# Editing a minibinder for an LTXXQ motif family protein

The target is an LTXXQ motif family protein from Telmatospirillum siberiense.

Target sequence: MLSADRAERRIRELHEKLGITQEQEGLWGTVAQTMRDNGKTFETSMADRSARLKDKNLTAVDDLKSFQVIADQHADGLKRLIPAFEELYAAMTPDQQKRADHVFGEHQRHAHMSHM

Starting binder: SLDLSKLSDEEFKEFLRREMKSAKESADKVIDARFAGYSDEEKEELKKKAHQPIEAIFGYAFFLYFSD

Modelled complex:
Amino acid sequence: MLSADRAERRIRELHEKLGITQEQEGLWGTVAQTMRDNGKTFETSMADRSARLKDKNLTAVDDLKSFQVIADQHADGLKRLIPAFEELYAAMTPDQQKRADHVFGEHQRHAHMSHM
Amino acid sequence: SLDLSKLSDEEFKEFLRREMKSAKESADKVIDARFAGYSDEEKEELKKKAHQPIEAIFGYAFFLYFSD
Repeated sequence: MLSADRAERRIRELHEKLGITQEQEGLWGTVAQTMRDNGKTFETSMADRSARLKDKNLTAVDDLKSFQVIADQHADGLKRLIPAFEELYAAMTPDQQKRADHVFGEHQRHAHMSHM
Repeated sequence: SLDLSKLSDEEFKEFLRREMKSAKESADKVIDARFAGYSDEEKEELKKKAHQPIEAIFGYAFFLYFSD
């Protein structure tokens, strides 16, 4: 399955979980597009990094430098995602905001648990 | 080379876990070499700090592609 297909599935799931209303679709569209772009960028960079790691001459320092590209793209992706999400969040009802806070908690739990 | 579009969801999750482990191992090697004179406890603290941004990046990736 393409990572773009995984991202679209995730976007549909979040649209449903957050109870996005018709009036919110424009703001949601900006969030969704940022998620698509970030997912595509990440997949491309991970495939490139994985190919480089098979180079037997790669030092640990070289490998970290290659990962720095991914870290920079992650930061840039958050710089675009955060303001789009803030605009949507401000237009949400308290119940929707509670659901959004839960989804954000999943993100933090994944960050803590992904190394297990 | 690796074609991520041909992986199942479970294979892609395993790919992400493997890539995170590899990045952490590279960070550990750099710390061991750069801070060779530090105690084991000091190096372990540096490694934990280096792992945090790596874990955050992969946690965000899991968020983009998968529900809990």

All structures and binding outcomes here are computed predictions, and none has been measured.

## D to L at position 9, F to I at 63, S to I at 67

What do branched, nonpolar side chains do in the binder's helices and tail? They make a far poorer predicted binder, so the starting design remains the reference. Uncharged L9 cannot keep the salt bridges to target R6 and R9. The pose shifts, with binder position 63 leaving target R10, V103 and H107 for F104 and Q108, and binder I67 landing on target F42. Lost charge pairing may contribute, but no edit is isolated.

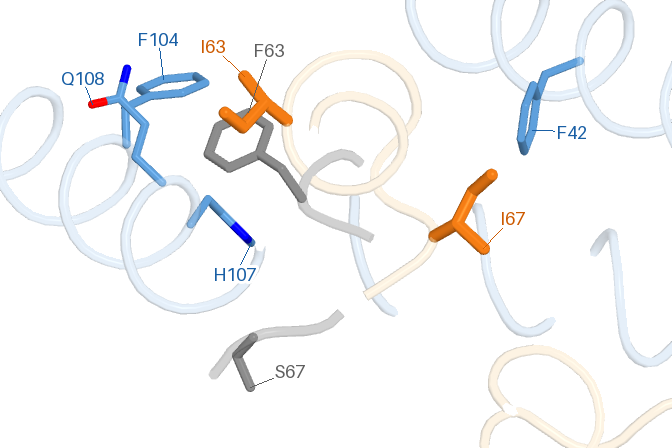
F to I at position 63 and S to I at 67 near target F42, F104 and Q108, with the old binder overlaid on the new pose (old side chains gray, new orange, target blue). Only one of the repeated predictions is pictured each time, with dashes for its possible hydrogen bonds; the description keeps to bonds found in a majority of the models.

## E to A at position 55, I to V at 57, F to M at 63

How does the second helix fare with smaller side chains? The design is expected to be a weaker binder than the reference. Binder A55 loses touch with target H115, while V57 still meets target F67, A71 and H74. Binder M63 keeps the backbone hydrogen bond to target R10 but no longer rests against it, perhaps for want of a flat ring.

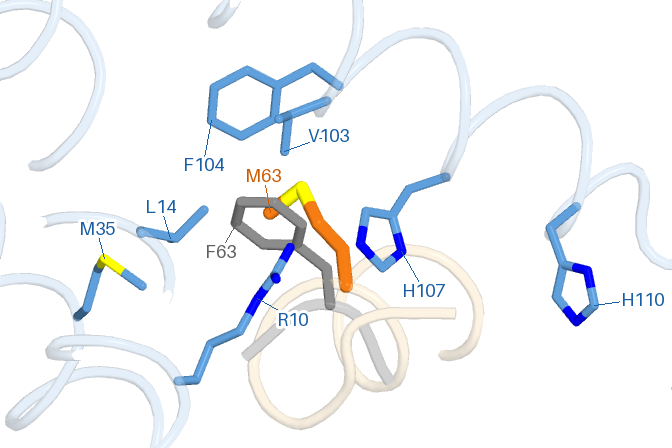
F to M at position 63, near target R10, V103, F104 and H107.

## L to R at positions 4 and 7, F to W at 58

What if the opening loop gains charge and the second helix a larger ring? The result is a poorer predicted binder. Binder L4 lies against target E43 and A47, and the L7 backbone bonds to target M1 and R6, but neither arginine finds a steady partner. Binder W58 retains target F42, M46 and F67, making the loop the likelier source of the loss.

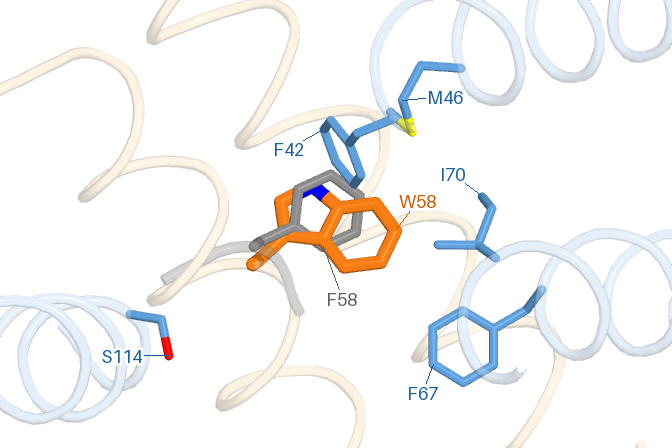
F to W at position 58, near target F42, M46 and F67.

## E to I at position 19, Y to E at 60

What follows when the first helix loses an acid and the second gains one? A weaker binder is expected. Binder I19 still touches target M46 and R49 but forfeits the salt bridge. Binder Y60 hydrogen-bonds to target N38 and sits among H74, L78, L81 and H107, whereas E60 holds only target H74. A short, charged side chain probably suits this leucine-lined site badly.

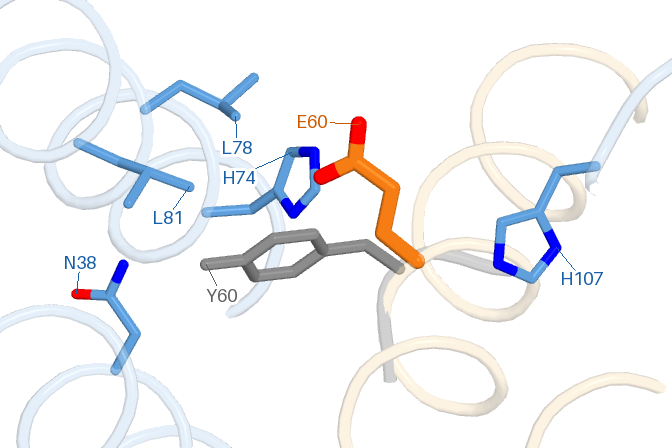
Y to E at position 60, near target N38, H74, L78 and L81.

## S to K at position 5, F to Q at 15, F to Y at 63

How does the target receive more polar groups? This variant is a poorer predicted binder than the reference. Binder position 5 loses its backbone bond to target M1. Binder Q15 stays on target M46 and trades packing against S50 for a hydrogen bond, while Y63 reproduces the phenylalanine's contacts. The cost may lie in the loosened loop or the missing ring at 15.

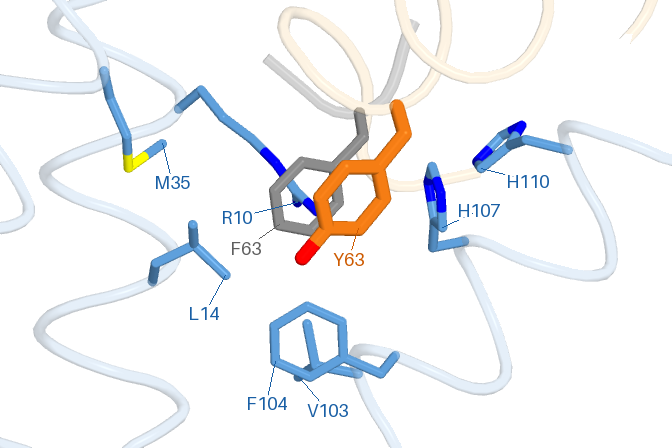
F to Y at position 63, near target R10, V103 and H107.

## E to T at position 19, Y to H at 65

What does a smaller polar residue in each helix bring? The pair gives a poorer predicted binder. Binder T19 only grazes target M46 and R49, and the salt bridge disappears. Binder Y65 spans target S3, R6, G39 and F42, whereas H65 hydrogen-bonds to target E43 instead, which apparently does not make up for the combined losses.

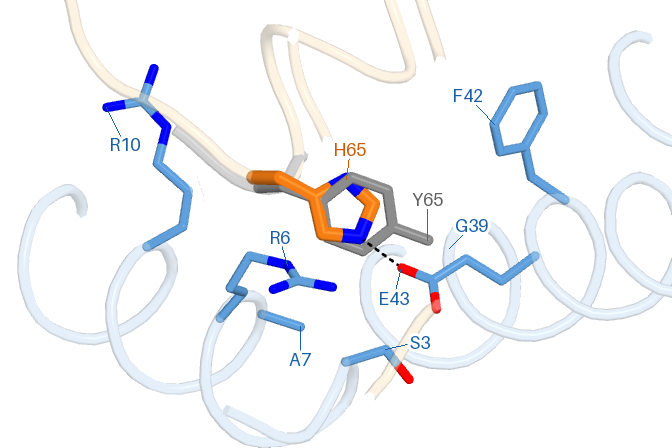
Y to H at position 65, near target R6, G39, F42 and E43.

## I to V at position 57, G to S at 59

What comes of two small edits in the second helix? The design is a better predicted binder and becomes the reference. Binder V57 keeps the isoleucine's partners, target F67, A71 and H74. Where binder G59 hardly reaches the target, S59 hydrogen-bonds to target H107. The hydroxyl is a plausible source of the gain, although it is never tested alone.

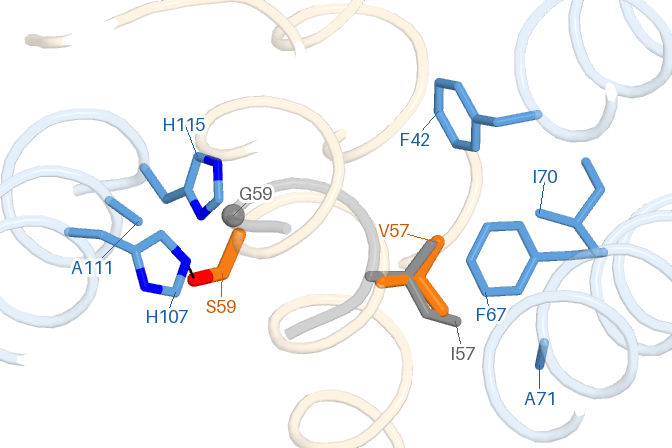
I to V at position 57 and G to S at 59, near target F67, A71 and H107.

## L to W at position 4, L to Y at 64

What happens when rings replace leucines in the opening loop and second helix? Predicted binding is about the same, and the reference stands. Binder W4 meets target E43 and A47, as leucine does. Binder Y64 keeps target M35 and gains a hydrogen bond to N38, but binder Y60 loses its own bond to that asparagine, so the changes may cancel.

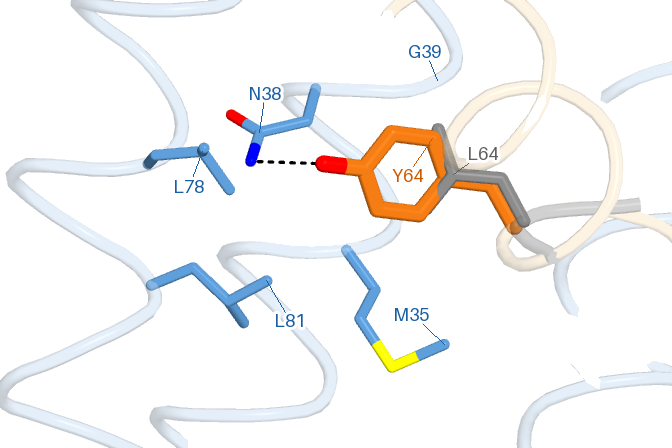
L to Y at position 64, near target M35, N38 and G39.

## S to D at position 22, F to M at 63, F to Y at 66

How does a new first-helix acid combine with replacing two phenylalanines? The combination is expected to be a weaker binder. Binder D22 lies near target R49 without forming a salt bridge. Binder M63 and Y66 retain backbone bonds to target R10 but lose packing against R10 and R6, respectively. Phenylalanine may fit better along these arginines.

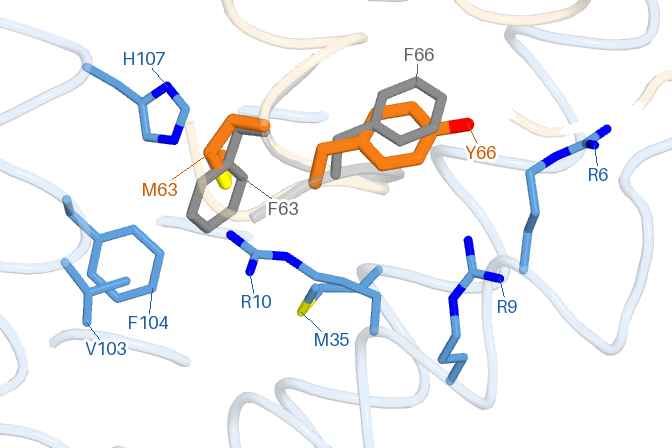
F to M at position 63 and F to Y at 66, near target R6, R10 and H107.

## M to E at position 20, F to G at 66

What if the first helix gains an acid while the tail loses a side chain? That makes a poorer predicted binder. Binder position 20 has little target contact either way. Binder G66 gives up the packing against target R6 and the backbone bond to R10, possibly because glycine leaves the tail more flexible.

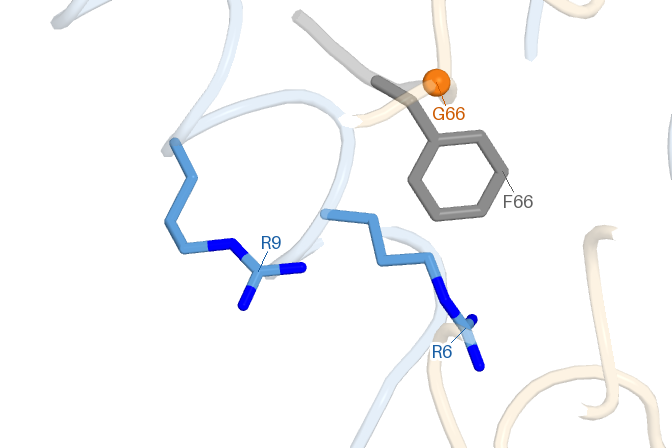
F to G at position 66, near target R6 and R9.

## F to Y at position 15, E to K at 19, A to T at 56

What does a charge reversal do alongside two new hydroxyls in the helices? The design is expected to be a far weaker binder. In the reference, binder F15 covers target M46 and S50, and binder E19 pairs with target R49. Lysine could repel that arginine, but the variant cannot be placed reliably on the target, so no contacts confirm this.

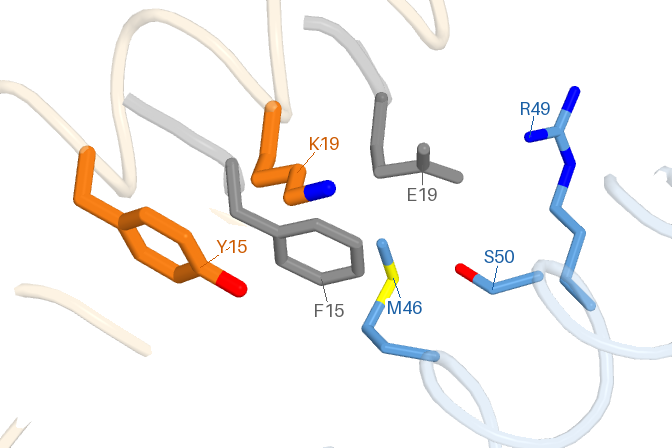
E to K at position 19 and F to Y at 15, near target M46, R49 and S50.

## M to E at position 20, F to L at 66

How does E20 fare when paired with leucine in the tail? This too is a poorer predicted binder. Binder E20 stays at the fringe, and L66 loses the phenylalanine's hold on target R6 and R10. Nonpolar character alone may be insufficient at 66, though the shared edit at 20 could also explain both this result and the glycine one.

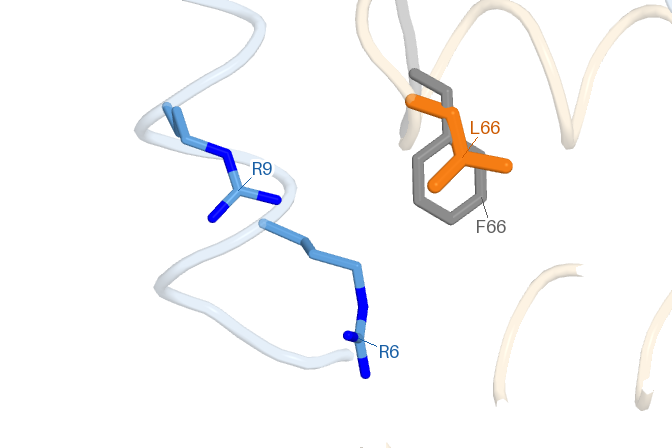
F to L at position 66, near target R6 and R9.

## A to F at position 23, D to S at 68

What results from adding a ring to the first helix and removing the last residue's acidic side chain? A stronger binder is expected, and both edits enter the reference. Binder A23 touches only target F67, while F23 also reaches target M46, R49, D63 and I70, apparently filling spare room. Binder S68 meets target E106 without the aspartate's like charge. Either edit could help.

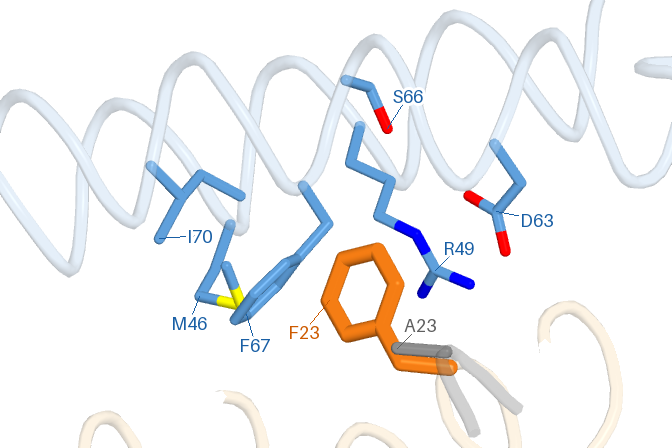
A to F at position 23, near target M46, R49, D63, F67 and I70.

## F to M at position 23, S to N at 26, S to D at 68

What if both positions change again, along with a first-helix serine? The variant is a poorer predicted binder than the new reference. Binder M23 loses target D63 and I70, and binder D68 no longer rests on target E106. Binder N26 preserves the serine's contacts with target A60 and D63, so suspicion falls on the other edits.

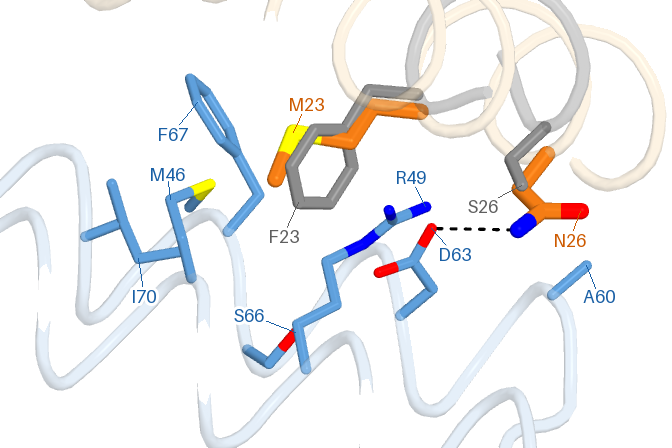
F to M at position 23 and S to N at 26, near target A60, D63, F67 and I70.

## Q to E at position 52, Y to L at 65, S to P at 67

How do these edits to the second helix and tail play out? They yield a better predicted binder and are carried forward. Binder L65 stays against target R6, exchanging the tyrosine's hydrogen bonds to G39 and E43 for a backbone bond to R9. Binder position 52 has no lasting target contact and 67 only a glancing one, before or after. Proline may stiffen the tail, but the contacts do not clearly explain the gain.

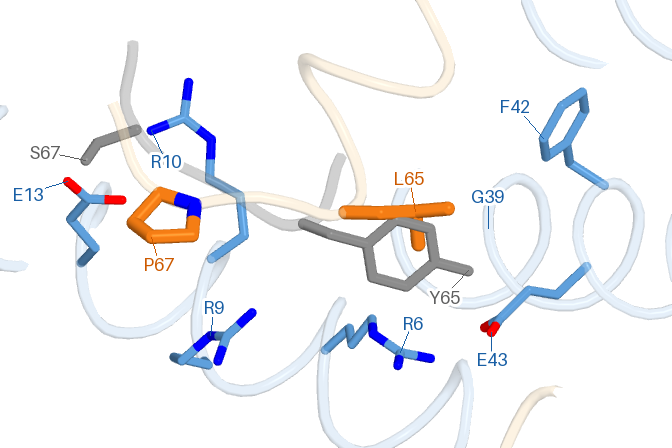
Y to L at position 65 and S to P at 67, near target R6, R9, R10 and E43.

## L to M at position 7, L to F at 16, A to K at 56

What do longer or bulkier residues do in the opening loop and helices? They are expected to make a weaker binder. Binder M7 keeps the backbone bond to target R6, and K56, like alanine, merely brushes target H74. Binder F16 retains target F42 but loses M46, suggesting that leucine fits this spot better.

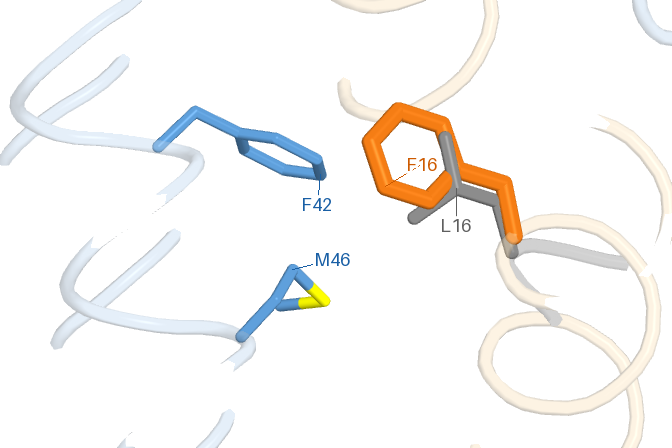
L to F at position 16, near target F42 and M46.

## S to H at position 59, F to T at 63

What if the second helix gains one ring and loses another? The outcome is a poorer predicted binder, leaving the reference unchanged. Binder H59 hydrogen-bonds to target H115 but loses the backbone bond to H107. Binder T63 still bonds to target R10 yet no longer lies against it, and binder F66 loses its own bond to that arginine. Threonine may be too small to support this region.

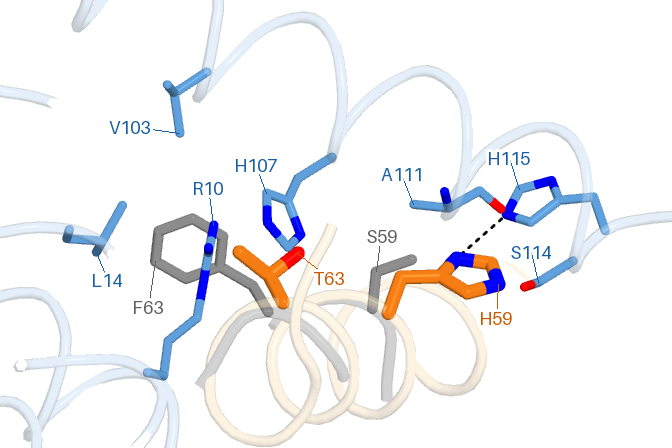
S to H at position 59 and F to T at 63, near target R10, H107 and H115.

## The resulting design

The best design comes from the round that edits positions 52, 65 and 67, and it is a far better predicted binder than the start, with a confidently modelled interface. It carries A to F at position 23, Q to E at 52, I to V at 57, G to S at 59, Y to L at 65, S to P at 67 and D to S at 68.

Final binder: SLDLSKLSDEEFKEFLRREMKSFKESADKVIDARFAGYSDEEKEELKKKAHEPIEAVFSYAFFLLFPS

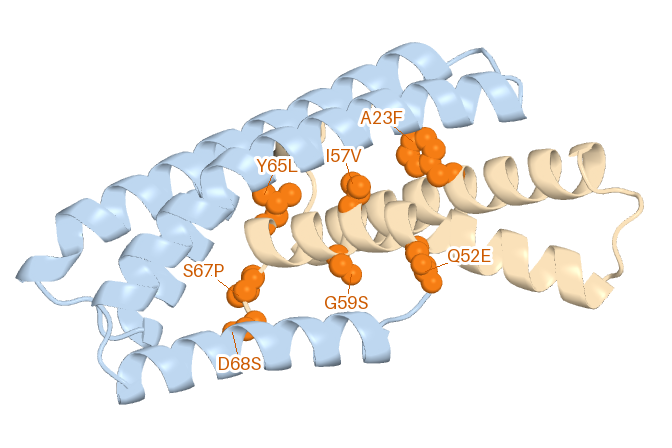
The final complex, with the target pale blue, the binder pale orange and side chains that differ from the start as orange spheres.

## What this target wants from a binder

The predictions favor nonpolar cover for target F42, M46, F67 and I70, supplied by binder F15, L16, F23, V57 and F58. They also favor rings at binder Y60, beside target N38 and L78, and at binder F63, against target R10 and H107.

Around this core, the favored binder has acids at 9 and 19 for target R6, R9 and R49, and serine at 59 beside target H107. It ends in L65, F66, P67 and S68, a stretch that hydrogen-bonds to target R9, R10, E13 and K17.

Predicted binding falls in designs that remove those acids, put positive charges in the opening loop, or replace binder Y60, F63 or F66. Because every round combines edits, these preferences are firmer for the combinations than for any single residue.